Designing an antibody against a gene transfer agent family protein

A phenylalanine flanked by aspartates, near the start of the target chain, is the most distinctive residue of this site. The target is a gene transfer agent family protein, possibly a single domain of it, and the binder is an antibody Fv. All structures and outcomes here come from computation, not from an assay.

Target: MDFDDQLRRYFATDDLMSVTPDVLASGIEHMRVDFGLAQDGERRFALWAMLHMFGAAPDLDVAFDNEEDRNSARNLMELLERAAPE

Starting heavy and light chains: VH: QVQLEQSGAEVKKPGSSVKVSCKASGPILRYYYISWVRQAPGQGLEWMGRIYSISGTANYAQKFQGRVTFTADKSTATSYMELRSLKSEDTAVYYCARSIVLSRSGAFKVWGLGTTVTVSS VL: DIVMTQSPLSLPVIPGEPASISCRSSQSLLDSNGYNYLDWYLQKPGQSPQLLIYLASTRASGVPDRFSGSGSGTDFTLTISRVEAEDVGVYYCLQNTQRLPYTFGGGTKLEIK

Modelled complex:
Amino acid sequence: MDFDDQLRRYFATDDLMSVTPDVLASGIEHMRVDFGLAQDGERRFALWAMLHMFGAAPDLDVAFDNEEDRNSARNLMELLERAAPE
Amino acid sequence: QVQLEQSGAEVKKPGSSVKVSCKASGPILRYYYISWVRQAPGQGLEWMGRIYSISGTANYAQKFQGRVTFTADKSTATSYMELRSLKSEDTAVYYCARSIVLSRSGAFKVWGLGTTVTVSS
Amino acid sequence: DIVMTQSPLSLPVIPGEPASISCRSSQSLLDSNGYNYLDWYLQKPGQSPQLLIYLASTRASGVPDRFSGSGSGTDFTLTISRVEAEDVGVYYCLQNTQRLPYTFGGGTKLEIK
Repeated sequence: MDFDDQLRRYFATDDLMSVTPDVLASGIEHMRVDFGLAQDGERRFALWAMLHMFGAAPDLDVAFDNEEDRNSARNLMELLERAAPE
Repeated sequence: QVQLEQSGAEVKKPGSSVKVSCKASGPILRYYYISWVRQAPGQGLEWMGRIYSISGTANYAQKFQGRVTFTADKSTATSYMELRSLKSEDTAVYYCARSIVLSRSGAFKVWGLGTTVTVSS
Repeated sequence: DIVMTQSPLSLPVIPGEPASISCRSSQSLLDSNGYNYLDWYLQKPGQSPQLLIYLASTRASGVPDRFSGSGSGTDFTLTISRVEAEDVGVYYCLQNTQRLPYTFGGGTKLEIK
């Protein structure tokens, strides 16, 4: 599920400028619940990345049980701090 | 619908500079590009370049290289476009548009209302 | 730079009839990931451009399903199945591959007959 699909899932739009503060807060909380329940590694990482975009992601040692996933998350954070990944 | 908020219209003389602002309001997404697109009267759209919100790294279309500077202030979510050595052919509406870094698409999903810059003697 | 060529320049239509707008690129817009990096925008009179279609065929949120995009590589089409009066304006294609600069087509003005 890509980023735009996740926006539609949690906010019913791929345009967050049209989303009210209440809908935004509810969508973020929904993502946090789904992240806590996610068993699939790809889905779990995708949810973490989305939460990170909103500044709502848990610390890496809480978010991931294994070093490979933590390293992947750290690499994404470094890329995002310098320039967009593509 | 809330859009990117741009500064007001400008009337400038040839040889001067203009600085247009673009403030992102609404939901807090941290990682995005702001592109600048201009449209001369009766003409099409022309991409001028983009700036990354976090690093302030900018890419400019060759036509504008050396005359335009993009800056960003992430604390206020505001991006700026400064165009120097203005000529009459720089008379245009200047739009800012936002794309989201983690999206597969670089599409401009949100646009400002545009800032009219008129360059005349 | 990738050159984007739109046709026709002007498109008079009767409400209720279909319309098609062509966009051709000087280089392929198809990425190795299988997506075509081609957007369609509508600029209604006196307004900012608005996104209609991205990745050649994906409809943006809130865009009516009478708008559809098709094509691949260098040849792309925007189709309006039944034109409505509110659809008037200038349509632009944009290539946004990673090969900067991004470039727009010259525009197609859709008018009611």

Numbering runs sequentially along each chain, without an antibody numbering scheme. Residues marked heavy or light belong to the binder. Each variant is built on, and compared with, the best design so far.

Problem: Heavy R30, in CDR-H1, hydrogen bonds to target H52 and shares a backbone-to-backbone hydrogen bond with target M53. What does heavy R30K do to predicted affinity?

Solution: It leaves it about unchanged, and the starting design stays. Lysine keeps the backbone bond to M53 but loses the bonds to H52, which suggests that those add little here.

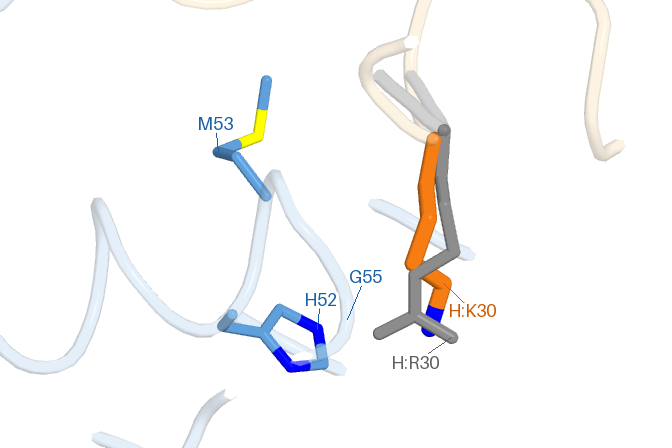
Heavy R30K beside target H52, M53 and G55, with the old side chain gray, the new one orange and target residues blue. Throughout, dashed lines are the polar contacts of just the one model drawn; a bond that most other predictions lack is treated as absent in the text.

Problem: Heavy K109, in CDR-H3, forms salt bridges with target D4 and D14. How does modelled binding shift, if at all, with heavy K109Y?

Solution: It shifts downward, and the variant cannot be placed reliably on the target. A neutral tyrosine probably cannot replace a positive charge between the aspartates.

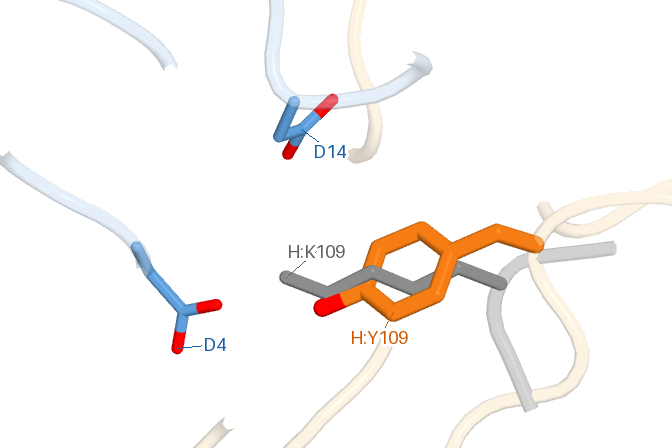
Heavy K109Y with target D4 and D14.

Problem: Heavy Y52, in CDR-H2, hydrogen bonds to the backbone of target L80 and rests against L80, R82 and A83. Heavy L102, in CDR-H3, contacts target F3, M53 and L80. Light S61, in CDR-L2, touches target T13 and hydrogen bonds to D14. Imagine a variant with heavy Y52V, heavy L102I and light S61N. How would its predicted affinity compare?

Solution: It is far lower, and no dependable model of the complex emerges. Polar bonds and a hydrophobic fit may all be disturbed, but the simultaneous mutations leave the cause open.

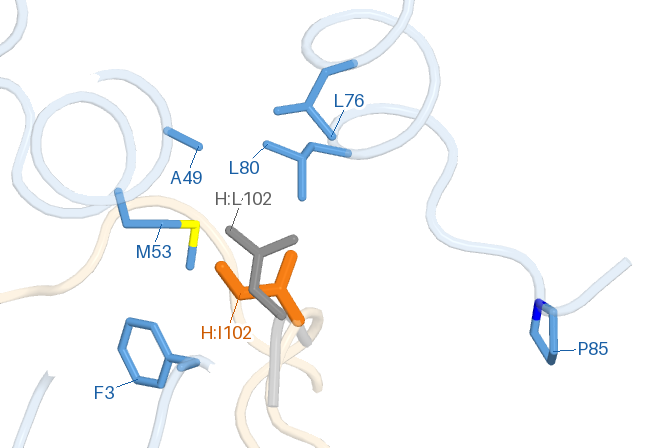
Heavy L102I with target F3, A49, M53, L76, L80 and P85.

Problem: Heavy P27, in CDR-H1, lies against target L24. Would the heavy P27L variant be expected to bind more weakly or more strongly?

Solution: More weakly, most likely, and its position on the target is uncertain. Leucine is also hydrophobic, so the loss may reflect proline's compact shape or its restraint on the loop.

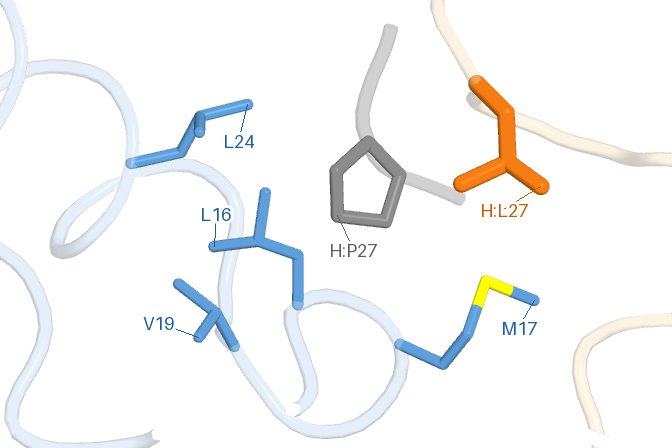
Heavy P27L overlaid on the earlier design's pose, with target L16, M17, V19 and L24.

Problem: Heavy Y52 lies along target L80, R82 and A83, bonding to the L80 backbone. What is the computed effect of heavy Y52L on binding?

Solution: It is unfavourable, with no trustworthy geometry to inspect. Leucine's side chain cannot hydrogen bond, a plausible handicap beside the exposed backbone at the end of a target helix.

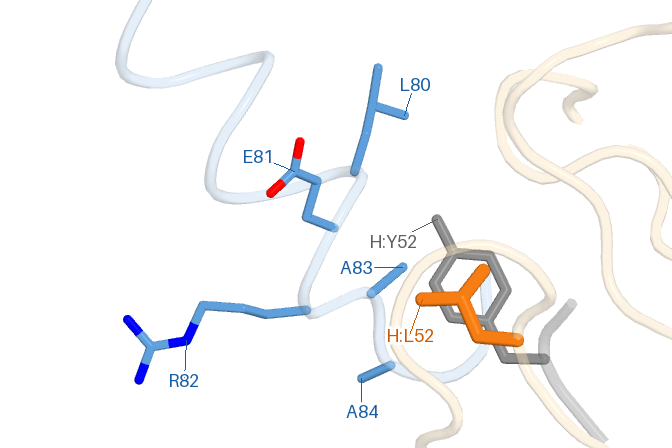
Heavy Y52L with target L80 through A84.

Problem: Heavy Y33, in CDR-H1, touches target A84. What does heavy Y33L do to predicted affinity?

Solution: It lowers it, and the binding arrangement is left unresolved. The ring may offer a broader surface or support neighbouring loops, but the contact with A84 alone explains little.

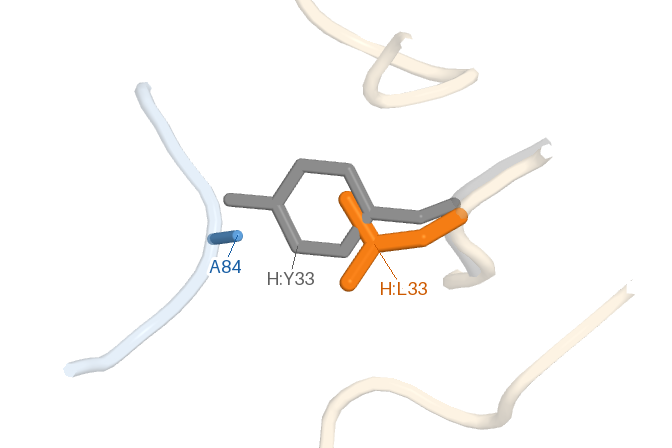
Heavy Y33L with target A84.

Problem: Heavy R30 bonds to target H52 and M53, heavy Y52 bonds to target L80, and light Q98, in CDR-L3, touches target E86. How does modelled binding shift with heavy R30I, heavy Y52H and light Q98L together?

Solution: It shifts downward, without a reliable placement. Hydrophobic replacements near target H52 and E86 could be costly, as could the smaller ring at heavy 52, but their effects cannot be separated.

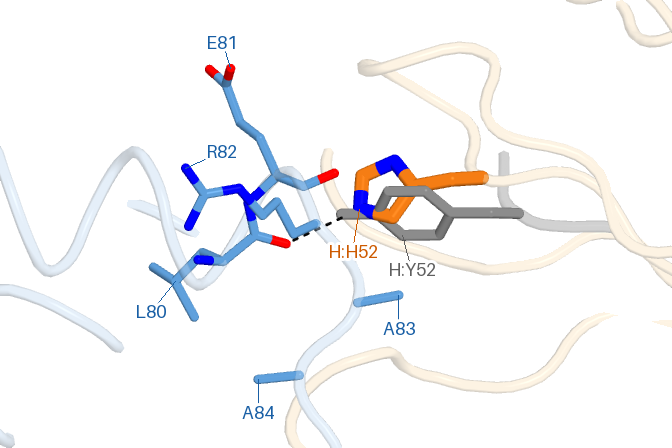
Heavy Y52H with target L80 through A84.

Problem: Heavy I54, in CDR-H2, rests against target E81. Imagine a variant differing only by heavy I54T. How would its predicted affinity compare?

Solution: It is higher, and this becomes the best design so far. Threonine still touches E81, and heavy R30 gains close contact with target H52. A smaller, more polar side chain probably suits the charged glutamate, although it forms no new hydrogen bond.

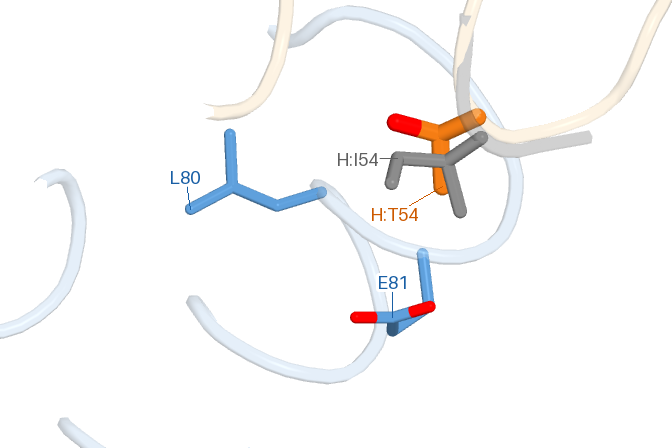
Heavy I54T with target L80 and E81.

Problem: In this design, heavy Y52 bonds to the target L80 backbone and contacts L80, A83 and A84. Would the heavy Y52V variant be expected to bind more weakly or more strongly?

Solution: Much more weakly, most likely, and the complex cannot be modelled with confidence. Valine lacks both tyrosine's reach and its hydroxyl. This mutation could therefore account for the earlier loss alongside heavy L102I and light S61N, though it does not show those to be harmless.

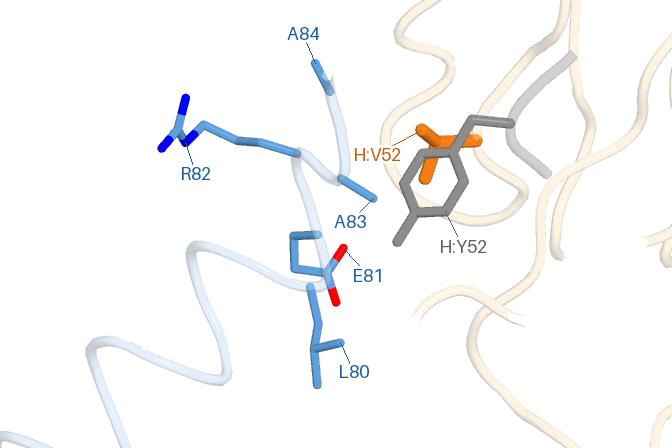
Heavy Y52V with target L80 through A84.

Problem: Heavy P27 still touches target L24. What is the computed effect of heavy P27M on binding?

Solution: It is strongly unfavourable, and the variant has no well-defined position. As with leucine, a longer hydrophobic side chain does not substitute for proline, again suggesting a role in loop shape.

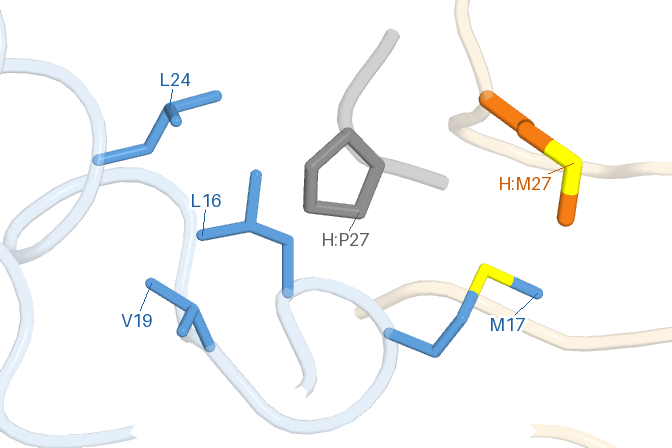
Heavy P27M overlaid on the earlier design's pose, with target L16, M17, V19 and L24.

Problem: Light A60, in CDR-L2, only grazes target D14. What does light A60I do to predicted affinity?

Solution: It raises it, and the mutation is carried forward with heavy I54T. Isoleucine reaches target D15, while heavy L29 gains contact with target F3. The larger side chain probably fills space beside the target loop that alanine leaves open.

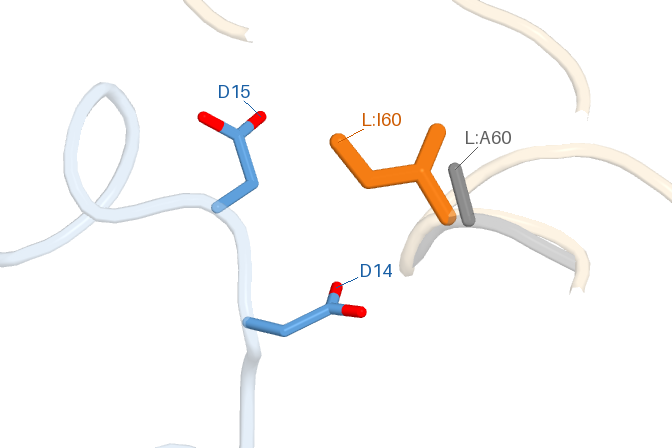
Light A60I with target D14 and D15.

Problem: Heavy L29, in CDR-H1, nestles against target F3, L16, M53 and F54. Heavy Y52 bonds to target L80 and contacts L80, R82 and A83, while nearby heavy T57 just brushes target R82. How does modelled binding shift with heavy L29V, Y52N and T57H?

Solution: It shifts upward, and all three join the best design so far. Heavy V29 keeps target F3, M53 and F54 but gives up L16. Heavy N52 hydrogen bonds to the backbone of target L80 and R82 and touches E81. Heavy H57 bonds to the backbone of target E81 and A83 and leans on A83, and heavy S55 gains a bond to the E81 backbone.

Elsewhere, heavy R30 gains contact with target M53, and heavy Y31 trades its hydrogen bond to target E81 for close contact. Heavy V2 and P27 lose touch with target L16 and L24, respectively. The richer backbone bonding is a plausible source of the gain, but no single mutation can take the credit.

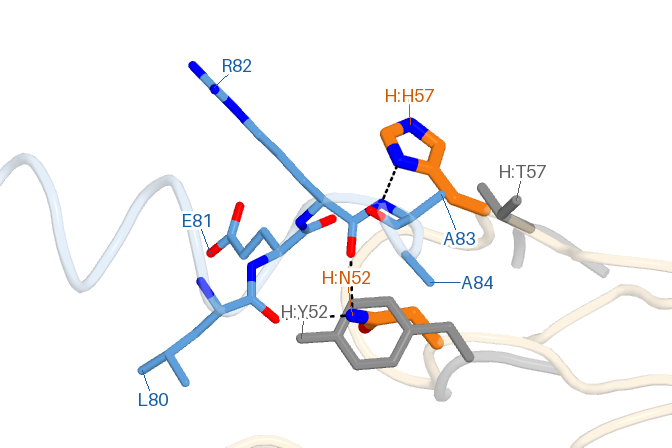
Heavy Y52N and T57H with target L80 through A84.

Problem: Heavy N52 now bonds to the backbone of target L80 and R82. Imagine a variant differing only by heavy N52L. How would its predicted affinity compare?

Solution: It is lower, so asparagine stays. Leucine touches target R82 and A83 but makes neither bond. Heavy Y31 and T54 gain hydrogen bonds to target E81, while heavy S55 loses contact with it. Since leucine and asparagine are similar in size, hydrogen bonding at this position probably matters more than bulk.

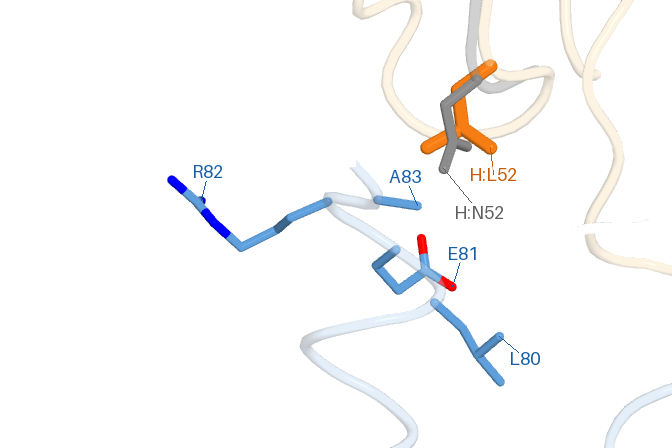
Heavy N52L with target L80 through A83.

Problem: Light Y54, a framework residue, lies against target D4 and D14 and hydrogen bonds to R8 and D14. Would the light Y54H variant be expected to bind more weakly or more strongly?

Solution: Much more weakly, most likely. Histidine makes only glancing contact with D4, apparently too short to reach the hydroxyl's partners. Heavy R30 gains contact with target F54, but heavy V29 loses target F3, and heavy Y31 and T54 lose target E81. These distant changes suggest that the tyrosine helps seat the whole antibody.

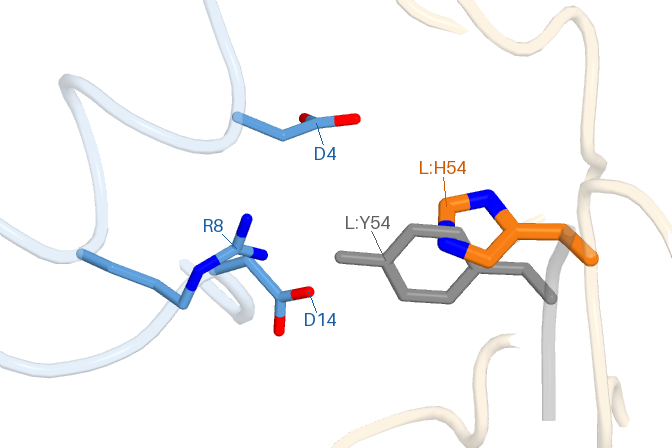
Light Y54H with target D4, R8 and D14.

Problem: Light I60 rests against target D15. What is the computed effect of light I60T on binding?

Solution: It is roughly neutral, so isoleucine stays. Threonine exchanges the D15 contact for a hydrogen bond to target D14, and heavy N59 gains contact with target A83. These interactions seem to be of comparable value.

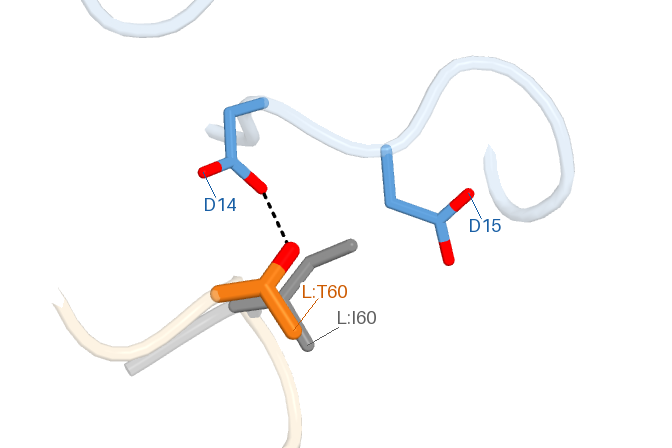
Light I60T with target D14 and D15.

The best design overall carries heavy L29V, Y52N, I54T and T57H with light A60I. It is predicted to bind far better than the starting design, and its modelled interface is moderately confident.

Final heavy and light chains: VH: QVQLEQSGAEVKKPGSSVKVSCKASGPIVRYYYISWVRQAPGQGLEWMGRINSTSGHANYAQKFQGRVTFTADKSTATSYMELRSLKSEDTAVYYCARSIVLSRSGAFKVWGLGTTVTVSS VL: DIVMTQSPLSLPVIPGEPASISCRSSQSLLDSNGYNYLDWYLQKPGQSPQLLIYLASTRISGVPDRFSGSGSGTDFTLTISRVEAEDVGVYYCLQNTQRLPYTFGGGTKLEIK

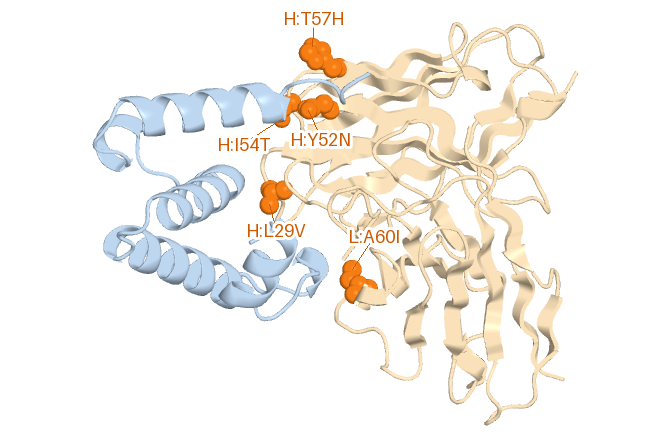
The whole final complex, with the target pale blue, the binder pale orange and side chains that differ from the start as orange spheres.

The predictions favour a binder that covers the hydrophobic patch of target F3, M53, F54 and L80, here with heavy V29, Y31, I100, V101 and L102, although none of these is tested alone. At the charged patch of target D4, R8 and D14, they favour a positive charge at heavy 109 and tyrosine's reach at light 54. Along target L80 through A83, they favour polar side chains: asparagine at heavy 52, in company with histidine at heavy 57, to bond with the backbone, and threonine at heavy 54 beside E81.

Heavy 30 tolerates lysine, and light 60 accepts isoleucine or threonine. The predictions argue against leucine or valine at heavy 52, leucine at heavy 33, tyrosine at heavy 109, histidine at light 54, and longer hydrophobic side chains in place of heavy P27.